A binder for this site on a CENP-V/GFA domain-containing protein from Pseudomonadota faced a mixed chemical problem. The strands and loops there set nonpolar and aromatic side chains, which favor burial, among polar and charged groups, which give up water only at a cost.

Target sequence: MIKSDDTTDNEITGRCYCGATTIRATRQPMTIAYCHCADCRRVTGAPVAAFAAFDAAAVTFTPDAGQKVTATPGVERTFCGNCGSPISGRYDYLPGQVYIPVGVLEQANRLAPRLHAHASQRLTWLHIEDDLQRFDASSRVQLLKAQNRQT

Starting helical minibinder: QLTAQQLADIGFLLHFAAMAAIEGGGDITKEEAIEEIEEAIELMEDAVRQLREIGTPEARFSVRIQREMLEYLRRKLRELRSQ

Folding the sequences together gives this model.
Amino acid sequence: MIKSDDTTDNEITGRCYCGATTIRATRQPMTIAYCHCADCRRVTGAPVAAFAAFDAAAVTFTPDAGQKVTATPGVERTFCGNCGSPISGRYDYLPGQVYIPVGVLEQANRLAPRLHAHASQRLTWLHIEDDLQRFDASSRVQLLKAQNRQT
Amino acid sequence: QLTAQQLADIGFLLHFAAMAAIEGGGDITKEEAIEEIEEAIELMEDAVRQLREIGTPEARFSVRIQREMLEYLRRKLRELRSQ
């Protein structure tokens, strides 16, 4: 159950499956994305992941973000130690940011992804119909360069 | 004209593309990776400039985050060039 006194403004809340870890964010996420990469699939166990990126200073995990896992250098992930829900991800190359799966956030219906990352790694049977931009590393740089020029 | 949210999304995508090039995601050479990172930095610097012109609290917050990401990319670019 969401605590009512903190959910009436820009606040975003969440919890793991069992409720032992709760999440509170006082700012909206900076971006929300689908990620089709194999690593995201292995971390979540889902055919595609959806993550919201937050300013780390605006996010509080109670009592903490859970158990830390560092299987890849420079990438720290946390999971609830009681139920296993993935809670957060931090990356050396993304300083000051924390990534939270949309699925543990109470406002998930209002946190729709705005883009697809690593689209070429999509499972061939997974079809998501939308008009969102689909990106891979090299083609994305050129596409964003063209979009930026139109300003 | 781009909104602060669109510029923030662009900055994150450019940073992810550059990191993929740094980590060797895909079949590219060191020289191609350097070029992709240089282009990403240039485009991110342009996005930061536009965010500063918008000047809202949301835009200023995004400038802070993207400047940190740029600093990291510049360090990695220097490392690649010295190999």
């Amino acid at each position: 159950m969401i605590k009512s006194d903190d959910t009436t403004d820009n606040e975003i809340t969440g919890r793991c499956y069992c409720g032992a870890t709760t999440i509170r964010a006082t700012r909206q996420p900076m971006t929300i994305a689908y990620c089709h990469c194999a690593d995201c699939r292995r971390v979540t166990g889902a055919p595609v992941a959806a993550f919201a990126a937050f300013d780390a200073a605006a996010v509080t995990f109670t009592p903490d973000a859970g158990q830390k896992v560092t299987a890849t250098p420079g990438v720290e992930r946390t999971f609830c130690g009681n139920c296993g829900s993935p809670i957060s991800g931090r990356y050396d190359y993304l300083p000051g940011q924390v990534y939270i799966p949309v699925g543990v956030l109470e406002q998930a219906n209002r946190l729709a992804p705005r883009l697809h990352a690593h689209a070429s790694q999509r499972l061939t049977w997974l079809h998501i119909e939308d008009d969102l931009q689909r990106f891979d590393a090299s083609s994305r740089v050129q596409l964003l360069k063209a979009q930026n020029r139109q300003t | 004209q781009l909104t602060a949210q669109q510029l923030a999304d662009i900055g994150f995508l450019l940073h992810f593309a550059a990191m993929a090039a740094i980590e060797g995601g895909g079949d590219i050479t060191k020289e191609e990776a350097i070029e992709e990172i240089e282009e990403a930095i240039e485009l991110m610097e342009d996005a930061v400039r536009q965010l500063r012109e918008i000047g809202t609290p949301e835009a200023r917050f995004s400038v802070r985050i993207q400047r940190e990401m740029l600093e990291y990319l510049r360090r990695k670019l220097r490392e690649l060039r010295s190999q």

All structures and binding effects described here were computational predictions rather than measurements. Each variant was made from, and compared with, the best design so far, called the baseline.

## Variant 1: M19A

Taken on its own, M19A was predicted to be roughly neutral for binding. The new alanine in helix 1 rested against target Y93, but the starting design had no reliably modelled placement for comparison. Methionine was retained.

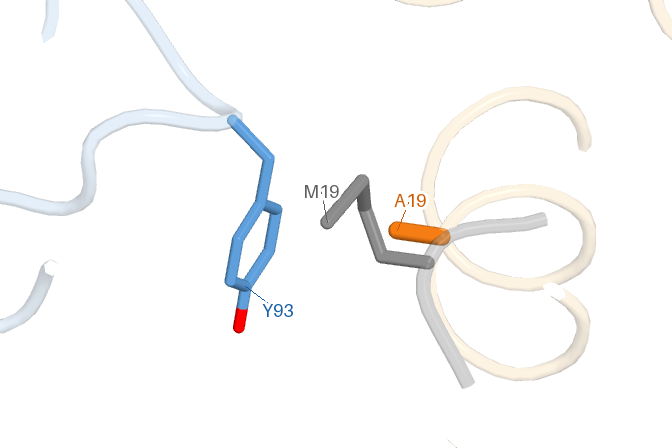
M19A is shown with target Y93, with the old side chain gray, the new one orange and the target residue blue. In every panel, a dashed line is a polar contact in that particular model; the text counts only contacts that most of the models share.

## Variant 2: G25E

For G25E, the prediction was greatly improved binding. Where the glycine design had lacked a dependable placement, the loop glutamate hydrogen-bonded to target H118 and Q121. Its carboxylate probably supplied an anchor that glycine could not. This variant became the baseline.

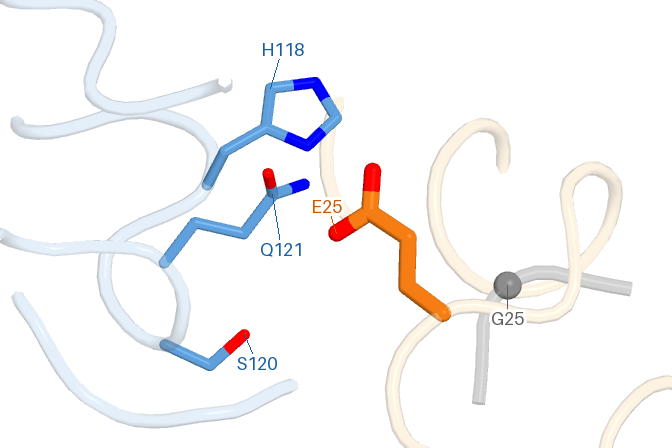
G25E is shown with target H118, S120 and Q121.

## Variant 3: H15I

What H15I did was reduce predicted binding. The helix 1 histidine had hydrogen-bonded to the backbone of target Y93 and lain against L94. Isoleucine touched both residues, but nonpolar contact apparently could not replace that bond. Histidine stayed.

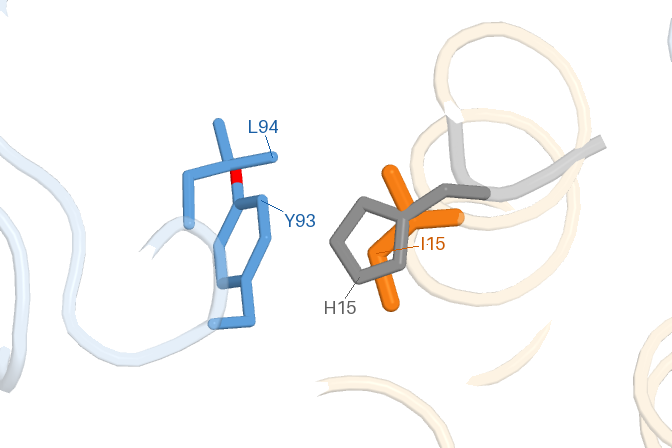
H15I appears beside target Y93 and L94.

## Variant 4: F61V

Modelling F61V suggested better binding. In helix 3, phenylalanine had contacted target R27, M30 and D55, and valine kept R27 and D55. Elsewhere, binder Q5 gained a hydrogen bond to target R114, and binder I65 met target G96. The smaller, uncharged side chain may have let the helices settle more favorably. F61V joined the baseline.

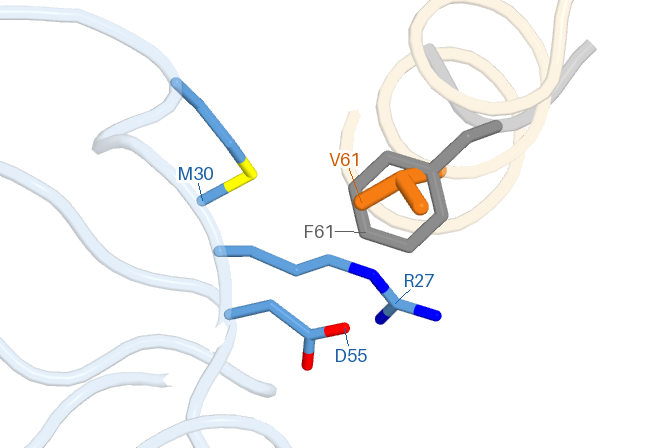
F61V is shown with target R27, M30 and D55.

## Variant 5: L2Q/Q5Y/L14M

Taken together, L2Q/Q5Y/L14M was predicted to disfavor binding strongly. In helix 1, Q5 had hydrogen-bonded to target R114 and the M30 backbone, whereas tyrosine only grazed that region. Binder position 2 lost target Q147, and position 14 loosened against target R140. A poorly fitting ring was plausible, but no mutation could be singled out, and none was kept.

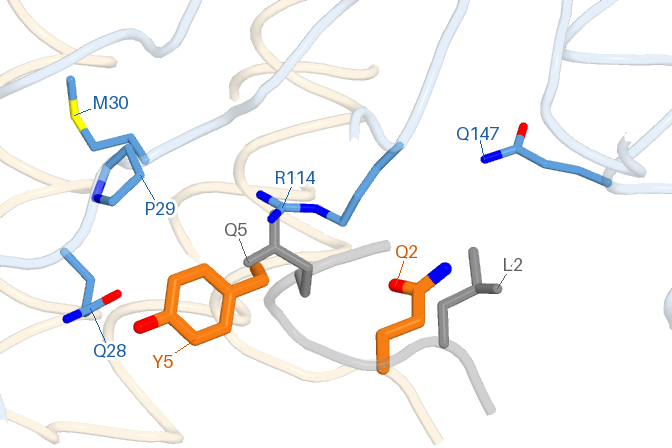
Q5Y and L2Q appear with target Q28, P29, M30, R114 and Q147.

## Variant 6: Q5R

For Q5R, predicted binding was about unchanged. Arginine still lay against target R114, but gave up glutamine's hydrogen bonds and brought like charges together. The contacts did not explain why this was tolerated. Glutamine remained.

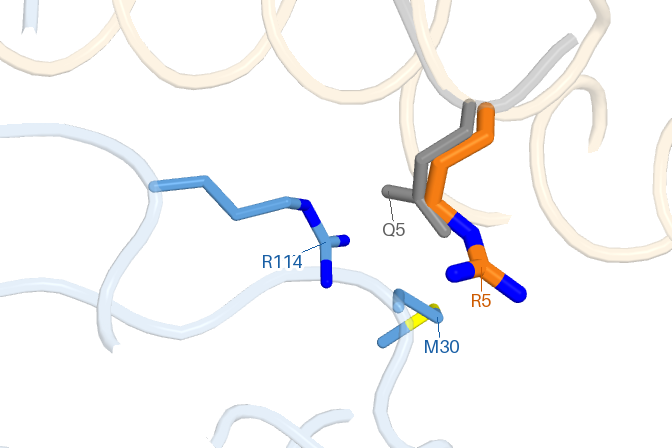
Q5R is shown with target M30 and R114.

## Variant 7: I10L/F12H/G26D

The computed effect of I10L/F12H/G26D was to strengthen binding. In helix 1, F12 had rested against target M30, T31 and Q97, while histidine kept T31 and hydrogen-bonded to Q97. Loop position 26, previously unengaged, gained a hydrogen bond to target S120, and binder F16 reached target Y99.

These gains apparently outweighed the loss of target L144 by binder positions 10 and 43, and of the salt bridge from binder E36 to target R140. All three mutations entered the baseline, their separate contributions unresolved.

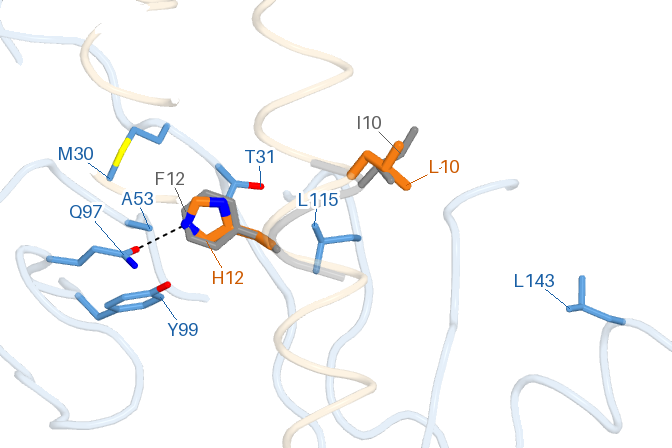
F12H and I10L appear with target M30, T31, A53, Q97, Y99, L115 and L143.

## Variant 8: E35D/I65Q/E68Y

Modelling E35D/I65Q/E68Y suggested much poorer binding. In helix 3, position 65 gained a hydrogen bond to target Q97 but lost G96, while position 68 stayed against target P95. Position 35 in helix 2 made no lasting contact in either form. Binder Q5 and E25 also lost hydrogen bonds, so the combination may have disturbed the wider fit. It was discarded.

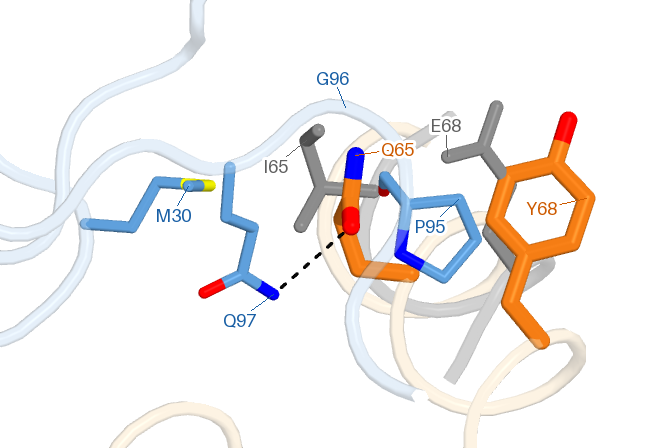
I65Q and E68Y are shown with target M30, P95, G96 and Q97.

## Variant 9: V61K

By itself, V61K was predicted to weaken binding sharply. Valine had touched both target R27 and D55, whereas lysine lost D55 and placed its positive charge near R27. Repulsion and added length were likely causes. Valine stayed.

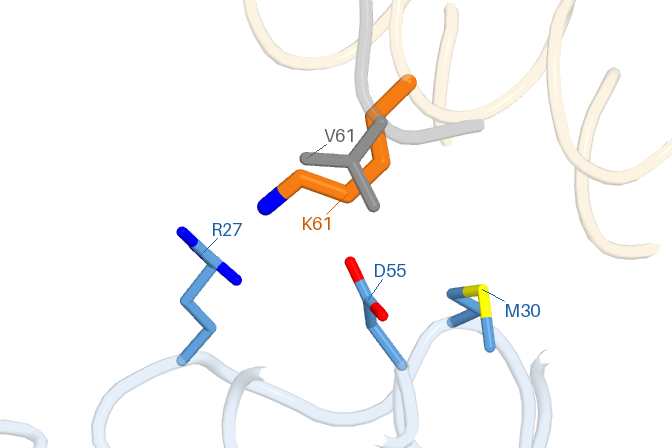
V61K appears beside target R27, M30 and D55.

## Variant 10: A8S

For A8S, computed binding stayed near the baseline. Alanine in helix 1 had only brushed target M30, and serine hydrogen-bonded to its backbone. The bond may merely have repaid the cost of removing water from the partners. A8S was not kept.

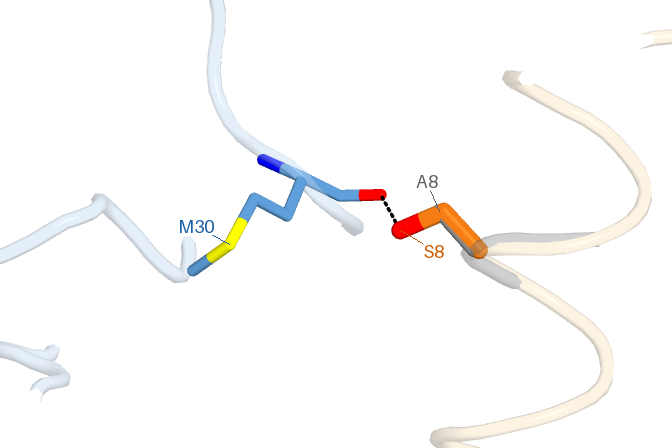
A8S is shown with target M30.

## Variant 11: P57E

P57E essentially left predicted binding as it was. Proline in helix 3 had made no persistent contact, and glutamate formed a salt bridge with target R27. However, binder D26 lost its bond to target S120, perhaps offsetting the gain. The baseline stood.

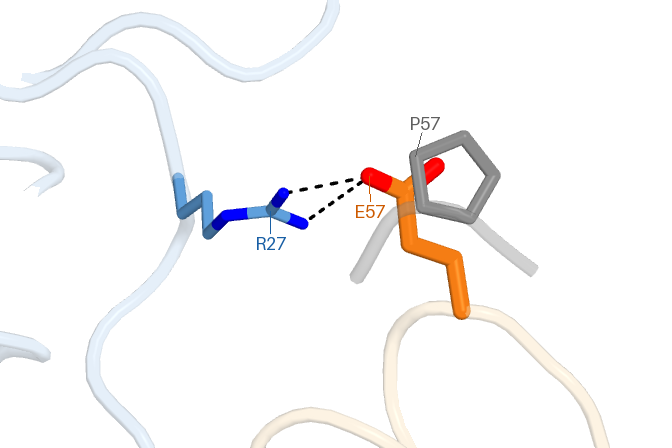
P57E appears beside target R27.

## Variant 12: D9S/D26E/R64D

Modelling D9S/D26E/R64D suggested far weaker binding, and the binder could no longer be placed reliably. Binder D9 had bonded to target T31 and R114, binder D26 to target S120, and binder R64 to target D55. Removing the charge at position 9 and reversing it at 64 plausibly broke their salt bridges, though neither change was tested alone. None of the mutations was retained.

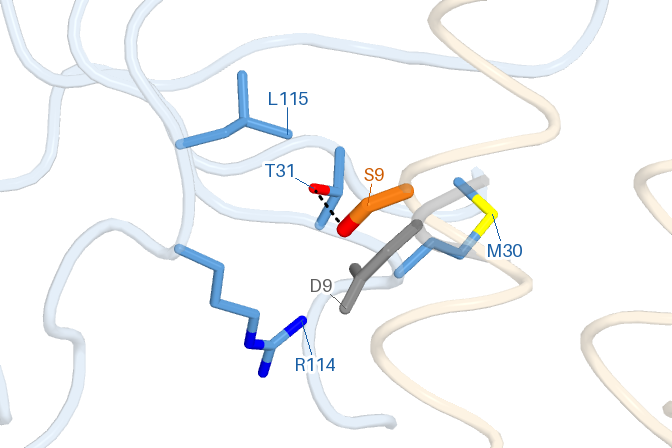
D9S is shown with target M30, T31, R114 and L115.

## Variant 13: L14I/A21L/R64Q

As a set, L14I/A21L/R64Q was predicted to disfavor binding greatly. Glutamine lost the salt bridge from binder R64 to target D55. Position 21, previously free, skimmed target A137 and V141, while position 14 remained unengaged. The binder shifted, and its D26 lost target S120. Lost charge pairing or added bulk could have been responsible. The baseline was unchanged.

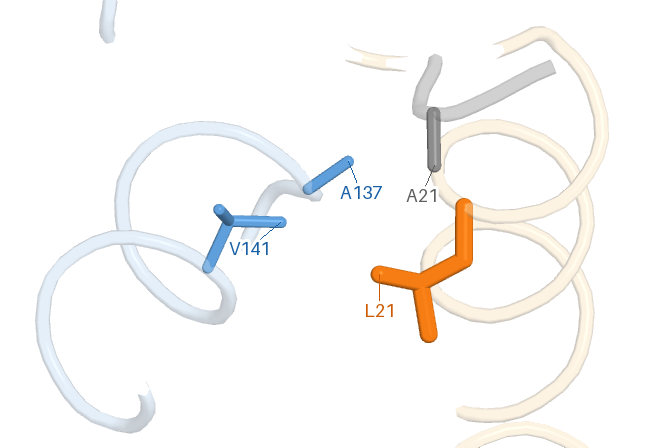
A21L appears with target A137 and V141.

## Variant 14: L14Y

For L14Y, the prediction was similar binding. Tyrosine reached from helix 1 to target L143, where leucine had lacked a consistent partner, but this seemingly peripheral contact added little. Leucine stayed.

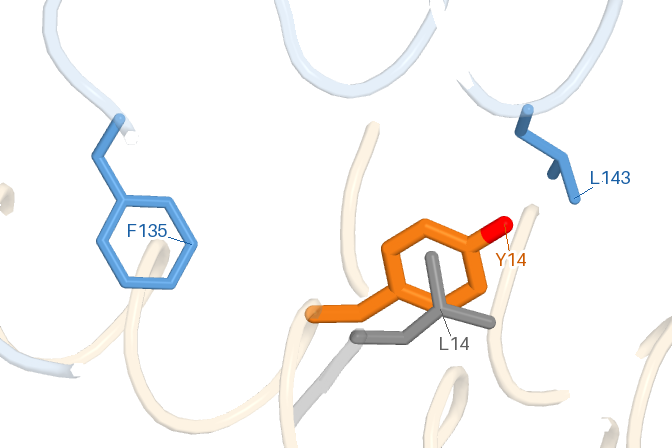
L14Y is shown with target F135 and L143.

## Variant 15: A20Y

What A20Y did was lower predicted binding. Alanine in helix 1 had scarcely reached target H118, whereas tyrosine hydrogen-bonded to it and lay against F135. Yet the binder moved, separating its F16 from target A117 and breaking the bonds from its E25 to target H118 and S120. The ring apparently gained contacts at the expense of better ones, and alanine was retained.

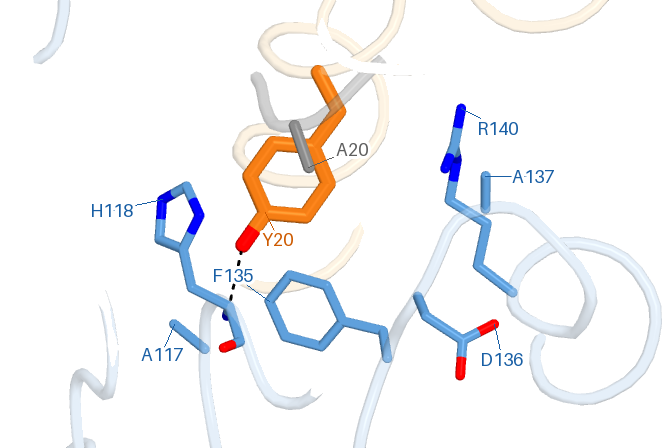
A20Y appears with target A117, H118, F135, D136, A137 and R140.

## Variant 16: Q5W

Modelling Q5W suggested much poorer binding. Tryptophan leaned on target R114 without glutamine's hydrogen bonds, and binder E25 lost its bond to target S120. Because flexible arginine had shed the same glutamine bonds harmlessly, rigid bulk was the likelier problem, consistent with the variant containing Q5Y. Glutamine was kept.

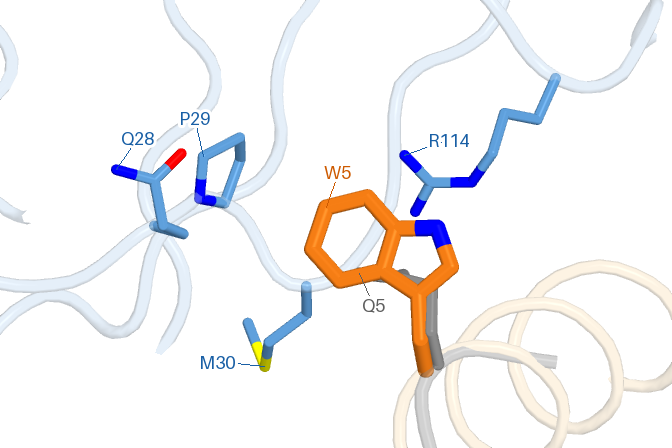
Q5W is shown with target Q28, P29, M30 and R114.

## The resulting design

The best design carried I10L/F12H/G25E/G26D/F61V. It had a confidently modelled interface and was predicted to bind far better than the start.

Final sequence: QLTAQQLADLGHLLHFAAMAAIEGEDDITKEEAIEEIEEAIELMEDAVRQLREIGTPEARVSVRIQREMLEYLRRKLRELRSQ

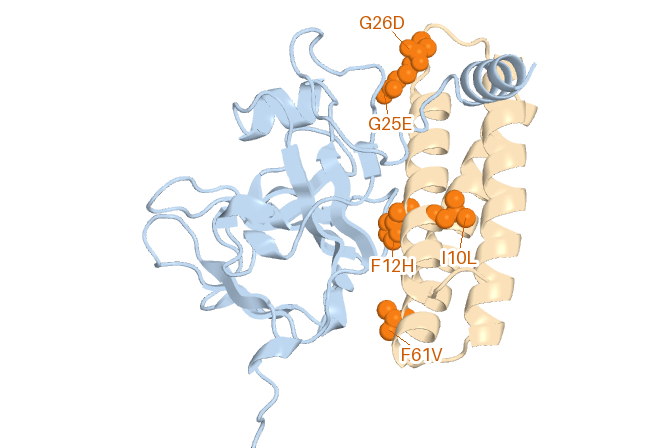
The final complex shows the target in pale blue and the binder in pale orange, with mutated side chains as orange spheres.

The predictions favored an acidic binder loop, above all E25 facing target H118, S120 and Q121, with D26 also reaching S120. Along helix 1, the favored design had polar side chains matched to specific partners: Q5 to target M30 and R114, D9 to target T31 and R114, H12 to target Q97, and H15 to the target Y93 backbone. Nonpolar binder residues L13, F16, A17 and M19 covered a patch including target Y93, L94, L115 and F135, although only M19 was varied, and it tolerated alanine.

On helix 3, the predictions favored small, uncharged V61. Evidence for positive R64 opposite target D55 and nonpolar I65 beside target M30 came only from combined mutations. The predictions argued against aromatic bulk at binder positions 5 and 20, lysine at 61 and isoleucine at 15. Extra contacts from positions 8, 14 and 57 brought no clear computed gain.